The target is a DUF4926 domain-containing protein from Acidobacteriota.

Target sequence: MMNLQHVENLFRRFKGEEVTVKTISGGVYDGVVGEITNDYVSLAIKSDEGETDRVFILLHTIESVLPLEKV

Starting nanobody, numbered sequentially: QVQLAESGGGLVQAGGSLRLSCAASGRGFIILAMGWFRQAPGKERDFVAGIAILTESTYYADSVKGRFTITRDNYKNTLYLQMDSLKPEDTAVYYCKGIFRPLDGFERVNVWGQGTLVTVSS

Folding the sequences together gives this model.
């Protein structure tokens, strides 16, 4: 899919929410949706030491997104 | 494989307090969310309290707000439920629940503990 505007709009609906993102390379990331641009989305994630960190994921590499359900 | 084990249940008088613990064990999984449910005799299992692990956002059933507090110890992978101002209506088997995913996978797995009995007497 090359229409990145729709992917960008999708993430704008998840801004501030916890999601799991899977990339086409097989990476899996759990984080809170932060910055959204026409090229990428950022997720606030936790480091191994428990500190907040960020990952920037290029939109064209995203395979799927799952928002976290309540228990 | 992931397992959840509850402890801390028992007999307590109305107005009293108990603290439940739920220990998560197993390797190869990421914990996404945890929570507590309860089931009174003859009733369906009801939600009590939950926590999203990453954000530490907590949420409660209306019937326990202000009386119960959910907390978590990151170092021990242990979930707690502090139950204060207990009422006979709180009598139930309390179950721990977790939402997990494999470290290298996308599929979420729901896991339940075996339950711990809480009895609140008048």
């Amino acid at each position: 899919m090359m229409n990145l505007q729709h992917v960008e709009n999708l993430f704008r609906r998840f801004k501030g929410e916890e999601v799991t993102v899977k990339t086409i390379s097989g990476g899996v990331y759990d984080g809170v949706v932060g910055e959204i641009t026409n090229d990428y989305v950022s997720l606030a994630i936790k480091s191994d030491e428990g500190e907040t960190d960020r990952v920037f994921i290029l939109l064209h590499t995203i395979e799927s997104v799952l928002p976290l359900e309540k228990v | 494989q992931v397992q959840l084990a509850e402890s801390g249940g028992g007999l307590v008088q109305a107005g009293g307090s108990l603290r439940l613990s739920c220990a998560a064990s197993g390797r190869g999984f990421i914990i996404l969310a945890m929570g507590w449910f309860r089931q009174a005799p003859g009733k369906e299992r009801d939600f009590v309290a939950g926590i999203a692990i990453l954000t530490e956002s907590t949420y409660y059933a209306d019937s326990v707000k202000g009386r119960f507090t959910i907390t978590r110890d990151n170092y021990k992978n242990t979930l707690y439920l502090q139950m204060d101002s207990l009422k006979p209506e709180d009598t139930a088997v309390y179950y721990c629940k977790g939402i997990f995913r494999p470290l290298d996978g996308f599929e979420r797995v729901n896991v339940w503990g075996q339950g711990t009995l809480v009895t609140v007497s008048s």

All structures and effects on binding described here are computed predictions, not measurements.

## Mutant 1: M34W + R101K

In the binder, Met34 (CDR1) grazes target Val71, while Arg101 (CDR3) lies against target Val28 and forms a salt bridge with Asp30. The mutant ranks far lower than the starting design, which remains the current lead. No reliable pose emerges. Lysine keeps the charge but lacks arginine's broad guanidinium group, and tryptophan may crowd the nanobody's core.

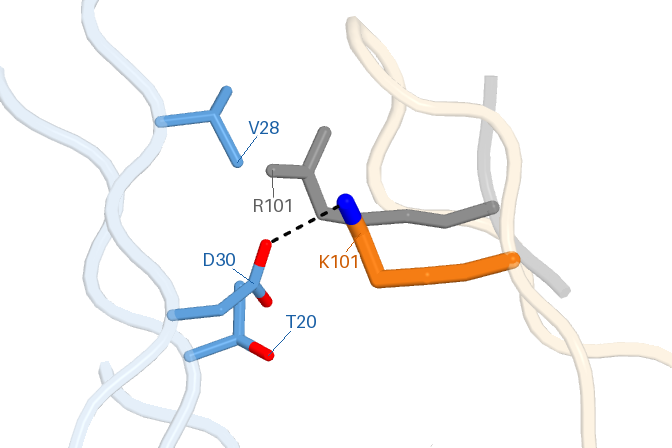
R101K near target Thr20, Val28 and Asp30, with the old side chain gray, the new one orange and target residues blue. The close-ups each come from a single predicted structure, whose polar contacts are dashed; the text counts only contacts that most of the models share.

## Mutant 2: L32S + L54F + P102L + R108S

Binder Leu32 rests on target Asp30 and Leu68, and Leu54 (CDR2) on target Glu18, Gly31 and Lys46. In CDR3, Pro102 has no stable contact, while Arg108 hydrogen-bonds to target Thr20 and the Leu66 and Pro67 backbone. This combination ranks much lower. Its placement is uncertain, perhaps because the small serines remove packing surface from two loops.

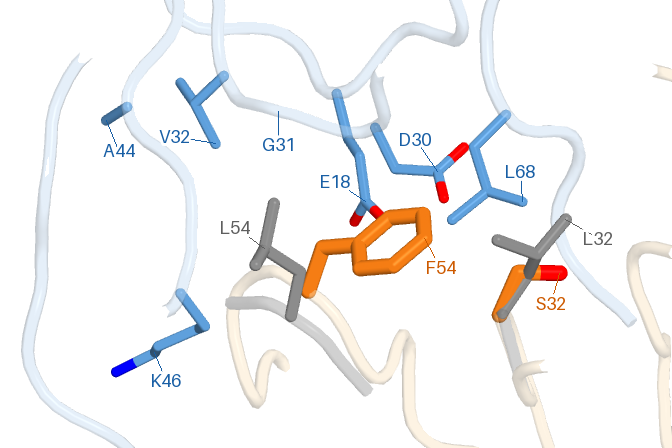
L54F and L32S overlaid on the earlier pose, near target Glu18, Asp30, Lys46 and Leu68.

## Mutant 3: L32M + G35V + A52K + R101L

Binder Leu32 and Arg101 both meet target Asp30, Gly35 skims target Val71, and Ala52 lightly touches target Glu18 and Leu68. The result ranks far lower, without a dependable pose. Leucine cannot form the salt bridge of Arg101, although the other mutations may also contribute.

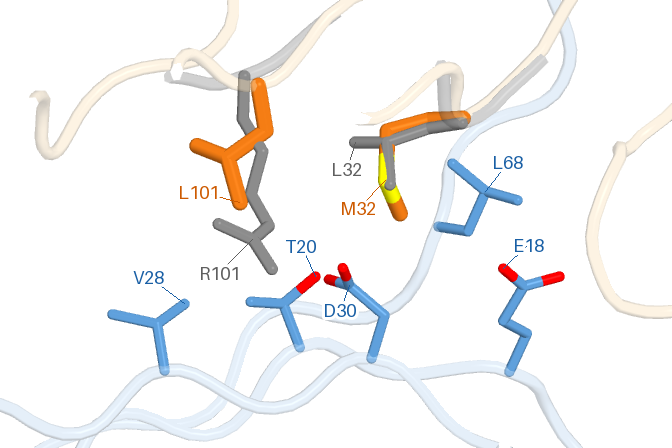
R101L and L32M overlaid on the earlier pose, near target Val28, Asp30 and Leu68.

## Mutant 4: G50L + R108Y

Binder Gly50 just reaches the target's terminal Val71, and Arg108 lies along target Leu66 to Leu68. The pair ranks far lower than the current lead. No convincing complex is predicted. Leucine may fill space that Val71 needs, or tyrosine may alter the CDR3 fit; this mutant alone cannot separate the two.

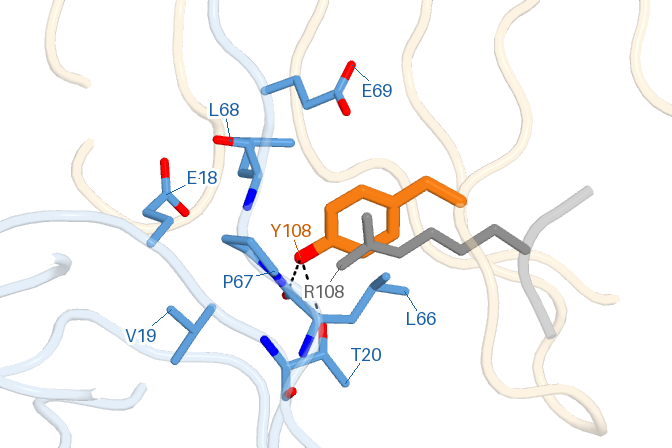
R108Y beside target Thr20, Leu66, Pro67 and Leu68.

## Mutant 5: I30R + A52Q + T55A + R108Y

Binder Ile30, Ala52 and Thr55 make only glancing contacts, with target Asp30, with Glu18 and Leu68, and with Glu18 and Val32, respectively. Binder Arg108 bonds to target Thr20 and the nearby backbone. The mutant ranks higher and becomes the current lead, with all four mutations carried forward.

Binder Arg30 adds a salt bridge to target Asp30, Gln52 meets target Leu68, and the backbones of Leu54 and Ala55 hydrogen-bond to target Glu18. Tyr108 lies across target Thr20 and Leu66 to Leu68, bonding to Thr20 and the Leu66 backbone. Better charge pairing and broader packing plausibly help, though no mutation is isolated. Since Tyr108 is tolerated here, G50L is the likelier problem in mutant 4.

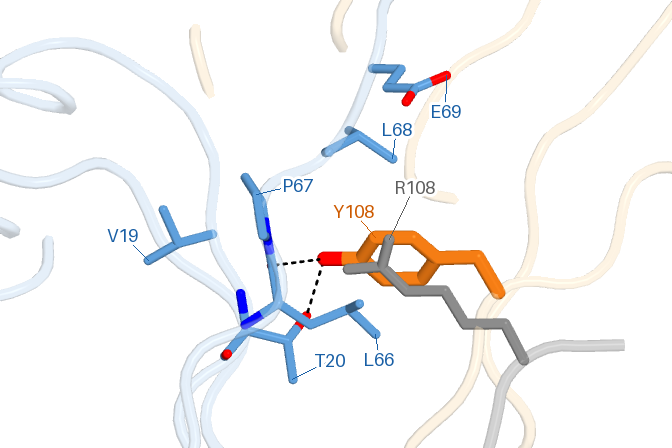
R108Y among target Val19, Thr20, Leu66, Pro67 and Leu68.

## Mutant 6: E56Q + I99P

Binder Glu56 forms a salt bridge with target Lys46, and Ile99 sits against target Leu68 and Val71. The ranking falls far lower. Pro99 retains both contacts, but neutral Gln56 merely rests on Lys46, and binder Tyr108 loses its bond to the target Thr20 backbone. The lost charge pair or proline's constraint on CDR3 could be responsible.

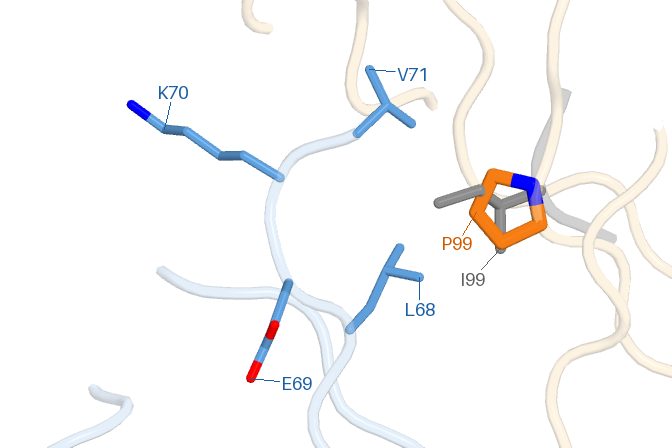
I99P near target Leu68, Lys70 and Val71.

## Mutant 7: R30H + A33I

Binder Arg30 pairs with target Asp30, while Ala33 only brushes target Leu68 and Val71. This mutant ranks lower. Ile33 now contacts both hydrophobic residues, but His30 offers a hydrogen bond in place of the salt bridge. The added packing may not compensate for the lost charge, or may itself crowd the site.

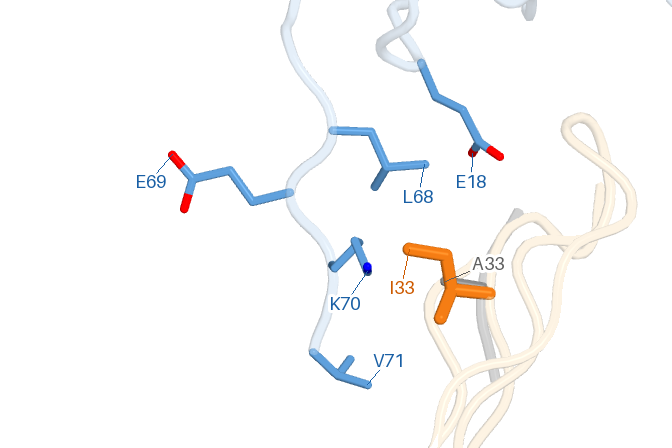
A33I near target Glu18, Leu68 and Val71.

## Mutant 8: L32I + I99V

Binder Leu32 and Ile99 share target Leu68, and also reach target Asp30 and Val71, respectively. Together the mutations rank far lower. Ile32 loses Asp30, the shorter Val99 scarcely reaches either partner, and binder Tyr108 loses its bond to the target Thr20 backbone. This hydrophobic patch appears sensitive to side-chain length and branching.

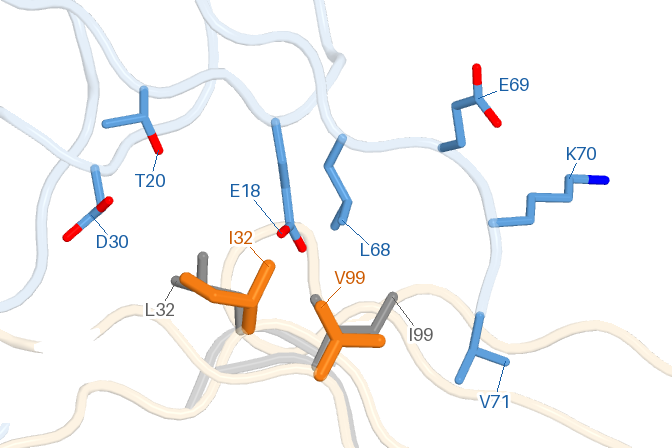
L32I and I99V near target Asp30, Leu68 and Val71.

## Mutant 9: A33L + Y59W + I99V + F106P

Binder Ala33 and Ile99 adjoin target Leu68 and Val71, and Tyr59 lies on target Lys70 and bonds to the Val71 backbone. Binder Phe106 covers target Thr20 to Lys22 and Ser64 to Leu66. The design ranks much lower and has no settled pose. Proline probably cannot span the two strands that phenylalanine covers, though its effect is not isolated.

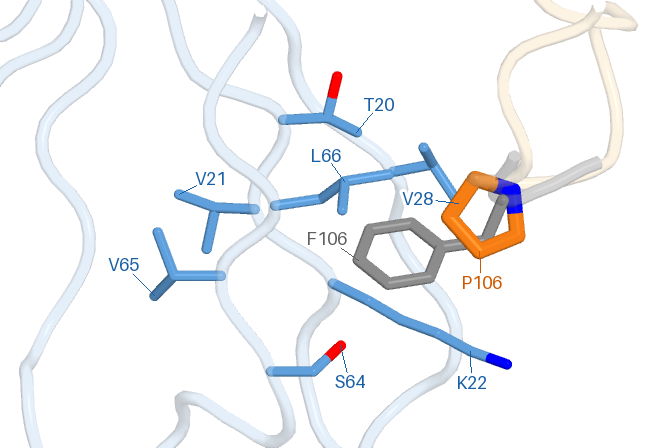
F106P beside target Thr20 to Lys22 and Ser64 to Leu66.

## Mutant 10: L32V + G35L + A55V + Y108G

Binder Leu32 and Tyr108 both contact target Leu68, Gly35 borders target Val71, and the Ala55 backbone bonds to target Glu18. These mutations rank far lower, leaving the binder's position unresolved. Glycine discards the whole Tyr108 side chain, while added bulk at binder positions 35 and 55 may obstruct a close approach.

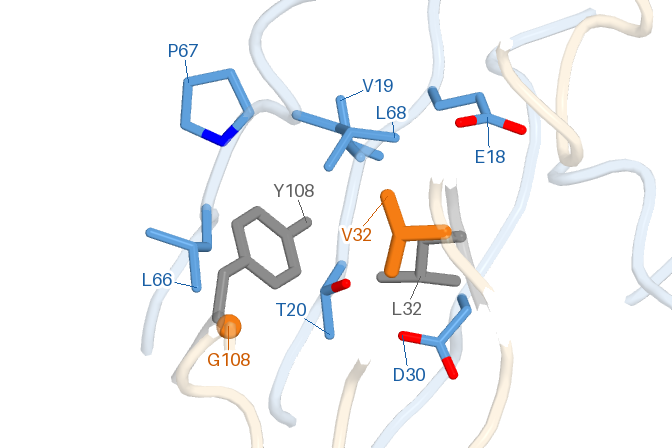
Y108G and L32V overlaid on the earlier pose, near target Thr20, Asp30, Leu66 and Leu68.

## Mutant 11: I53M + Y59R

In CDR2, Ile53 grazes target Glu18, and Tyr59 contacts target Lys70 and Val71. The pair ranks higher, and both mutations enter the current lead.

Met53 remains peripheral, near target Glu18 and Lys46. Arg59 keeps the Lys70 contact and the bond to the Val71 backbone, where a positive charge may suit the end of the target chain. Binder Gln52 gains a hydrogen bond to target Glu18, and Ala33 closes on Val71, so part of the benefit may be indirect.

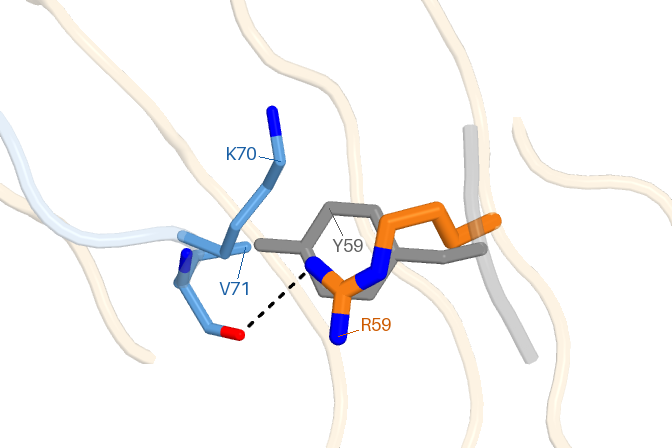
Y59R beside target Lys70 and Val71.

## Mutant 12: G50A + R59W

Binder Gly50 borders target Val71, whose backbone accepts a hydrogen bond from Arg59. The mutant ranks far lower. Ala50 now touches Val71, but binder Ala33 and Phe47 no longer do. Trp59 keeps only target Lys70, and binder Gln52 loses its bond to target Glu18. Even a methyl group may displace Val71, although the lost backbone bond is also a plausible cause.

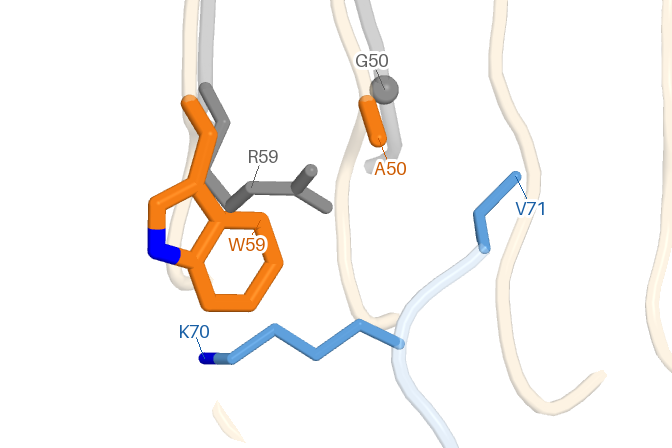
R59W and G50A beside target Lys70 and Val71.

## Mutant 13: R30Y + L54M + E56G + R101K

Binder Arg30 and Arg101 form salt bridges with target Asp30, Glu56 forms one with target Lys46, and Leu54 covers target Glu18, Asp30 and Gly31. Relative to the current lead, this set ranks far lower. No pose is well supported, plausibly because the charge pairs at binder positions 30 and 56 are removed while that at 101 is altered.

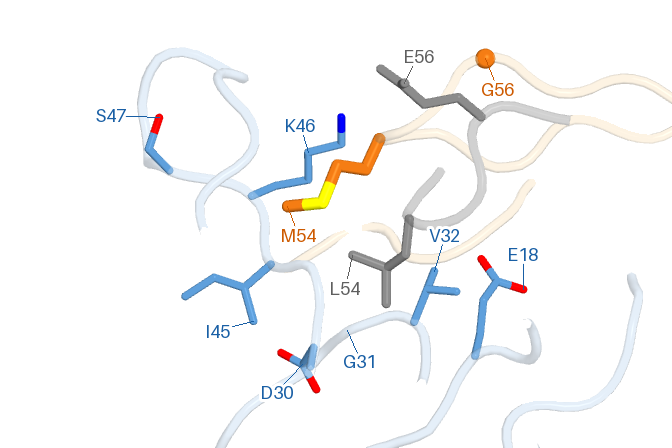
L54M and E56G overlaid on the earlier pose, near target Glu18, Asp30, Gly31 and Lys46.

## Mutant 14: L54E + R101F + E107D + Y108F

Binder Leu54 lies by target Glu18, Arg101 pairs with target Asp30, Glu107 skims target Leu66, and Tyr108 bonds to target Thr20. The outcome is a much lower rank, with no trustworthy pose. Glu54 would bring negative charge to an acidic patch, while the phenylalanines lack the charge of Arg101 and the hydroxyl of Tyr108.

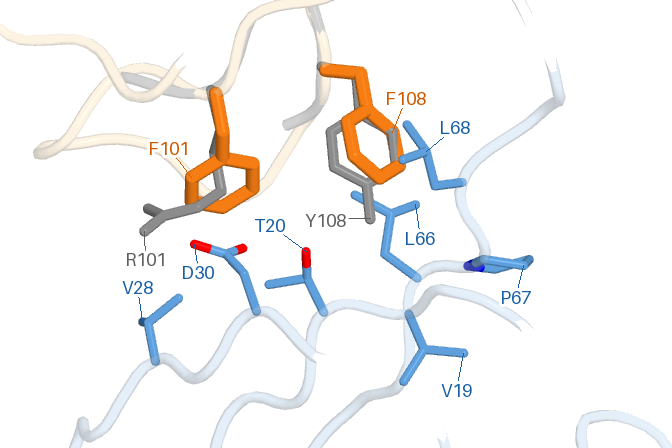
Y108F and R101F overlaid on the earlier pose, near target Thr20, Val28, Asp30 and Leu66.

## Mutant 15: R101Q + Y108R

Binder Arg101 contacts target Val28 and Asp30, and Tyr108 spans target Thr20 and Leu66 to Leu68. This pair ranks far lower and yields no reliable complex. Because the starting design accommodates Arg108, the loss of charge at binder position 101 is the likelier cause.

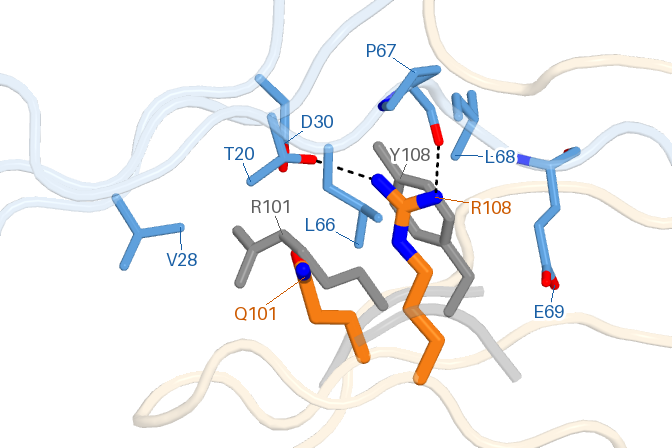
Y108R and R101Q near target Thr20, Val28, Asp30 and Leu66 to Leu68.

## Mutant 16: G35L + A55M

Binder Gly35 lies at the edge of target Val71, and Ala55 rests on target Glu18, bonding through its backbone. The mutant ranks far lower. Leu35 reaches Val71, but binder Ala33, Phe37 and Phe47 lose it, while Met55 trades target Glu18 for Val32. The larger side chains appear to shift the target out of its earlier fit.

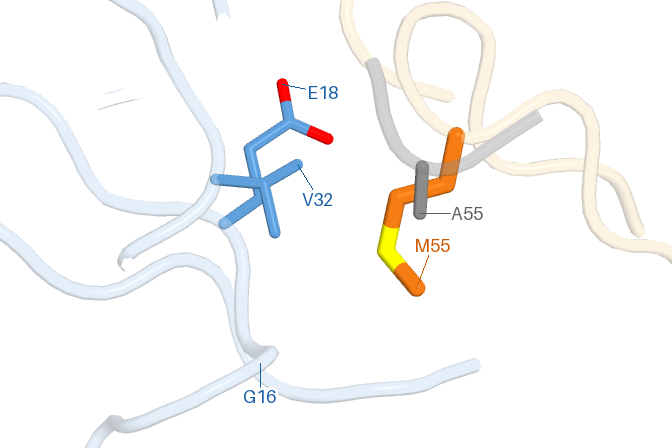
A55M near target Gly16, Glu18 and Val32.

## Final design and target preferences

Mutant 11 is the best design overall, carrying I30R + A52Q + I53M + T55A + Y59R + R108Y. It ranks far higher than the starting design, and its interface is predicted with confidence.

Final sequence: QVQLAESGGGLVQAGGSLRLSCAASGRGFRILAMGWFRQAPGKERDFVAGIQMLAESTRYADSVKGRFTITRDNYKNTLYLQMDSLKPEDTAVYYCKGIFRPLDGFEYVNVWGQGTLVTVSS

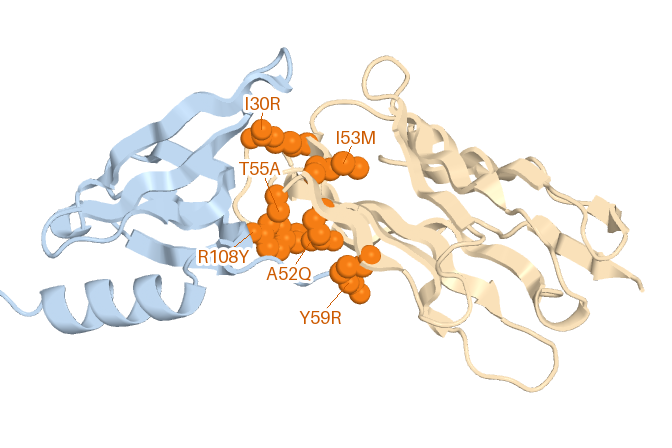
The final complex, with the target pale blue, the binder pale orange and side chains that differ from the start as orange spheres.

Every mutant combines mutations, so preferences at single positions are inferences. The predictions favor complementary charges: arginine at binder positions 30 and 101 for target Asp30, and glutamate at 56 for target Lys46. Target Glu18 is best met by Gln52 and the backbones of Leu54 and a small Ala55.

On the target's strands, the predictions favor aromatic coverage from binder Phe106 and Tyr108, the latter also hydrogen-bonding around target Thr20 and Leu66. Target Leu68 suits the shapes of binder Leu32 and Ile99. The terminal Val71 fits among binder Ala33, Phe37, Phe47, Lys97 and Ile99, with Gly35 and Gly50 leaving room and Gln52 and Arg59 bonding to its backbone.

The predictions disfavor enlarging those glycines or Ala55, placing tryptophan at binder position 59, and replacing Leu32, Leu54, Ile99 or Arg101, even with similar residues. A new contact is not expected to improve binding if it displaces the existing ones.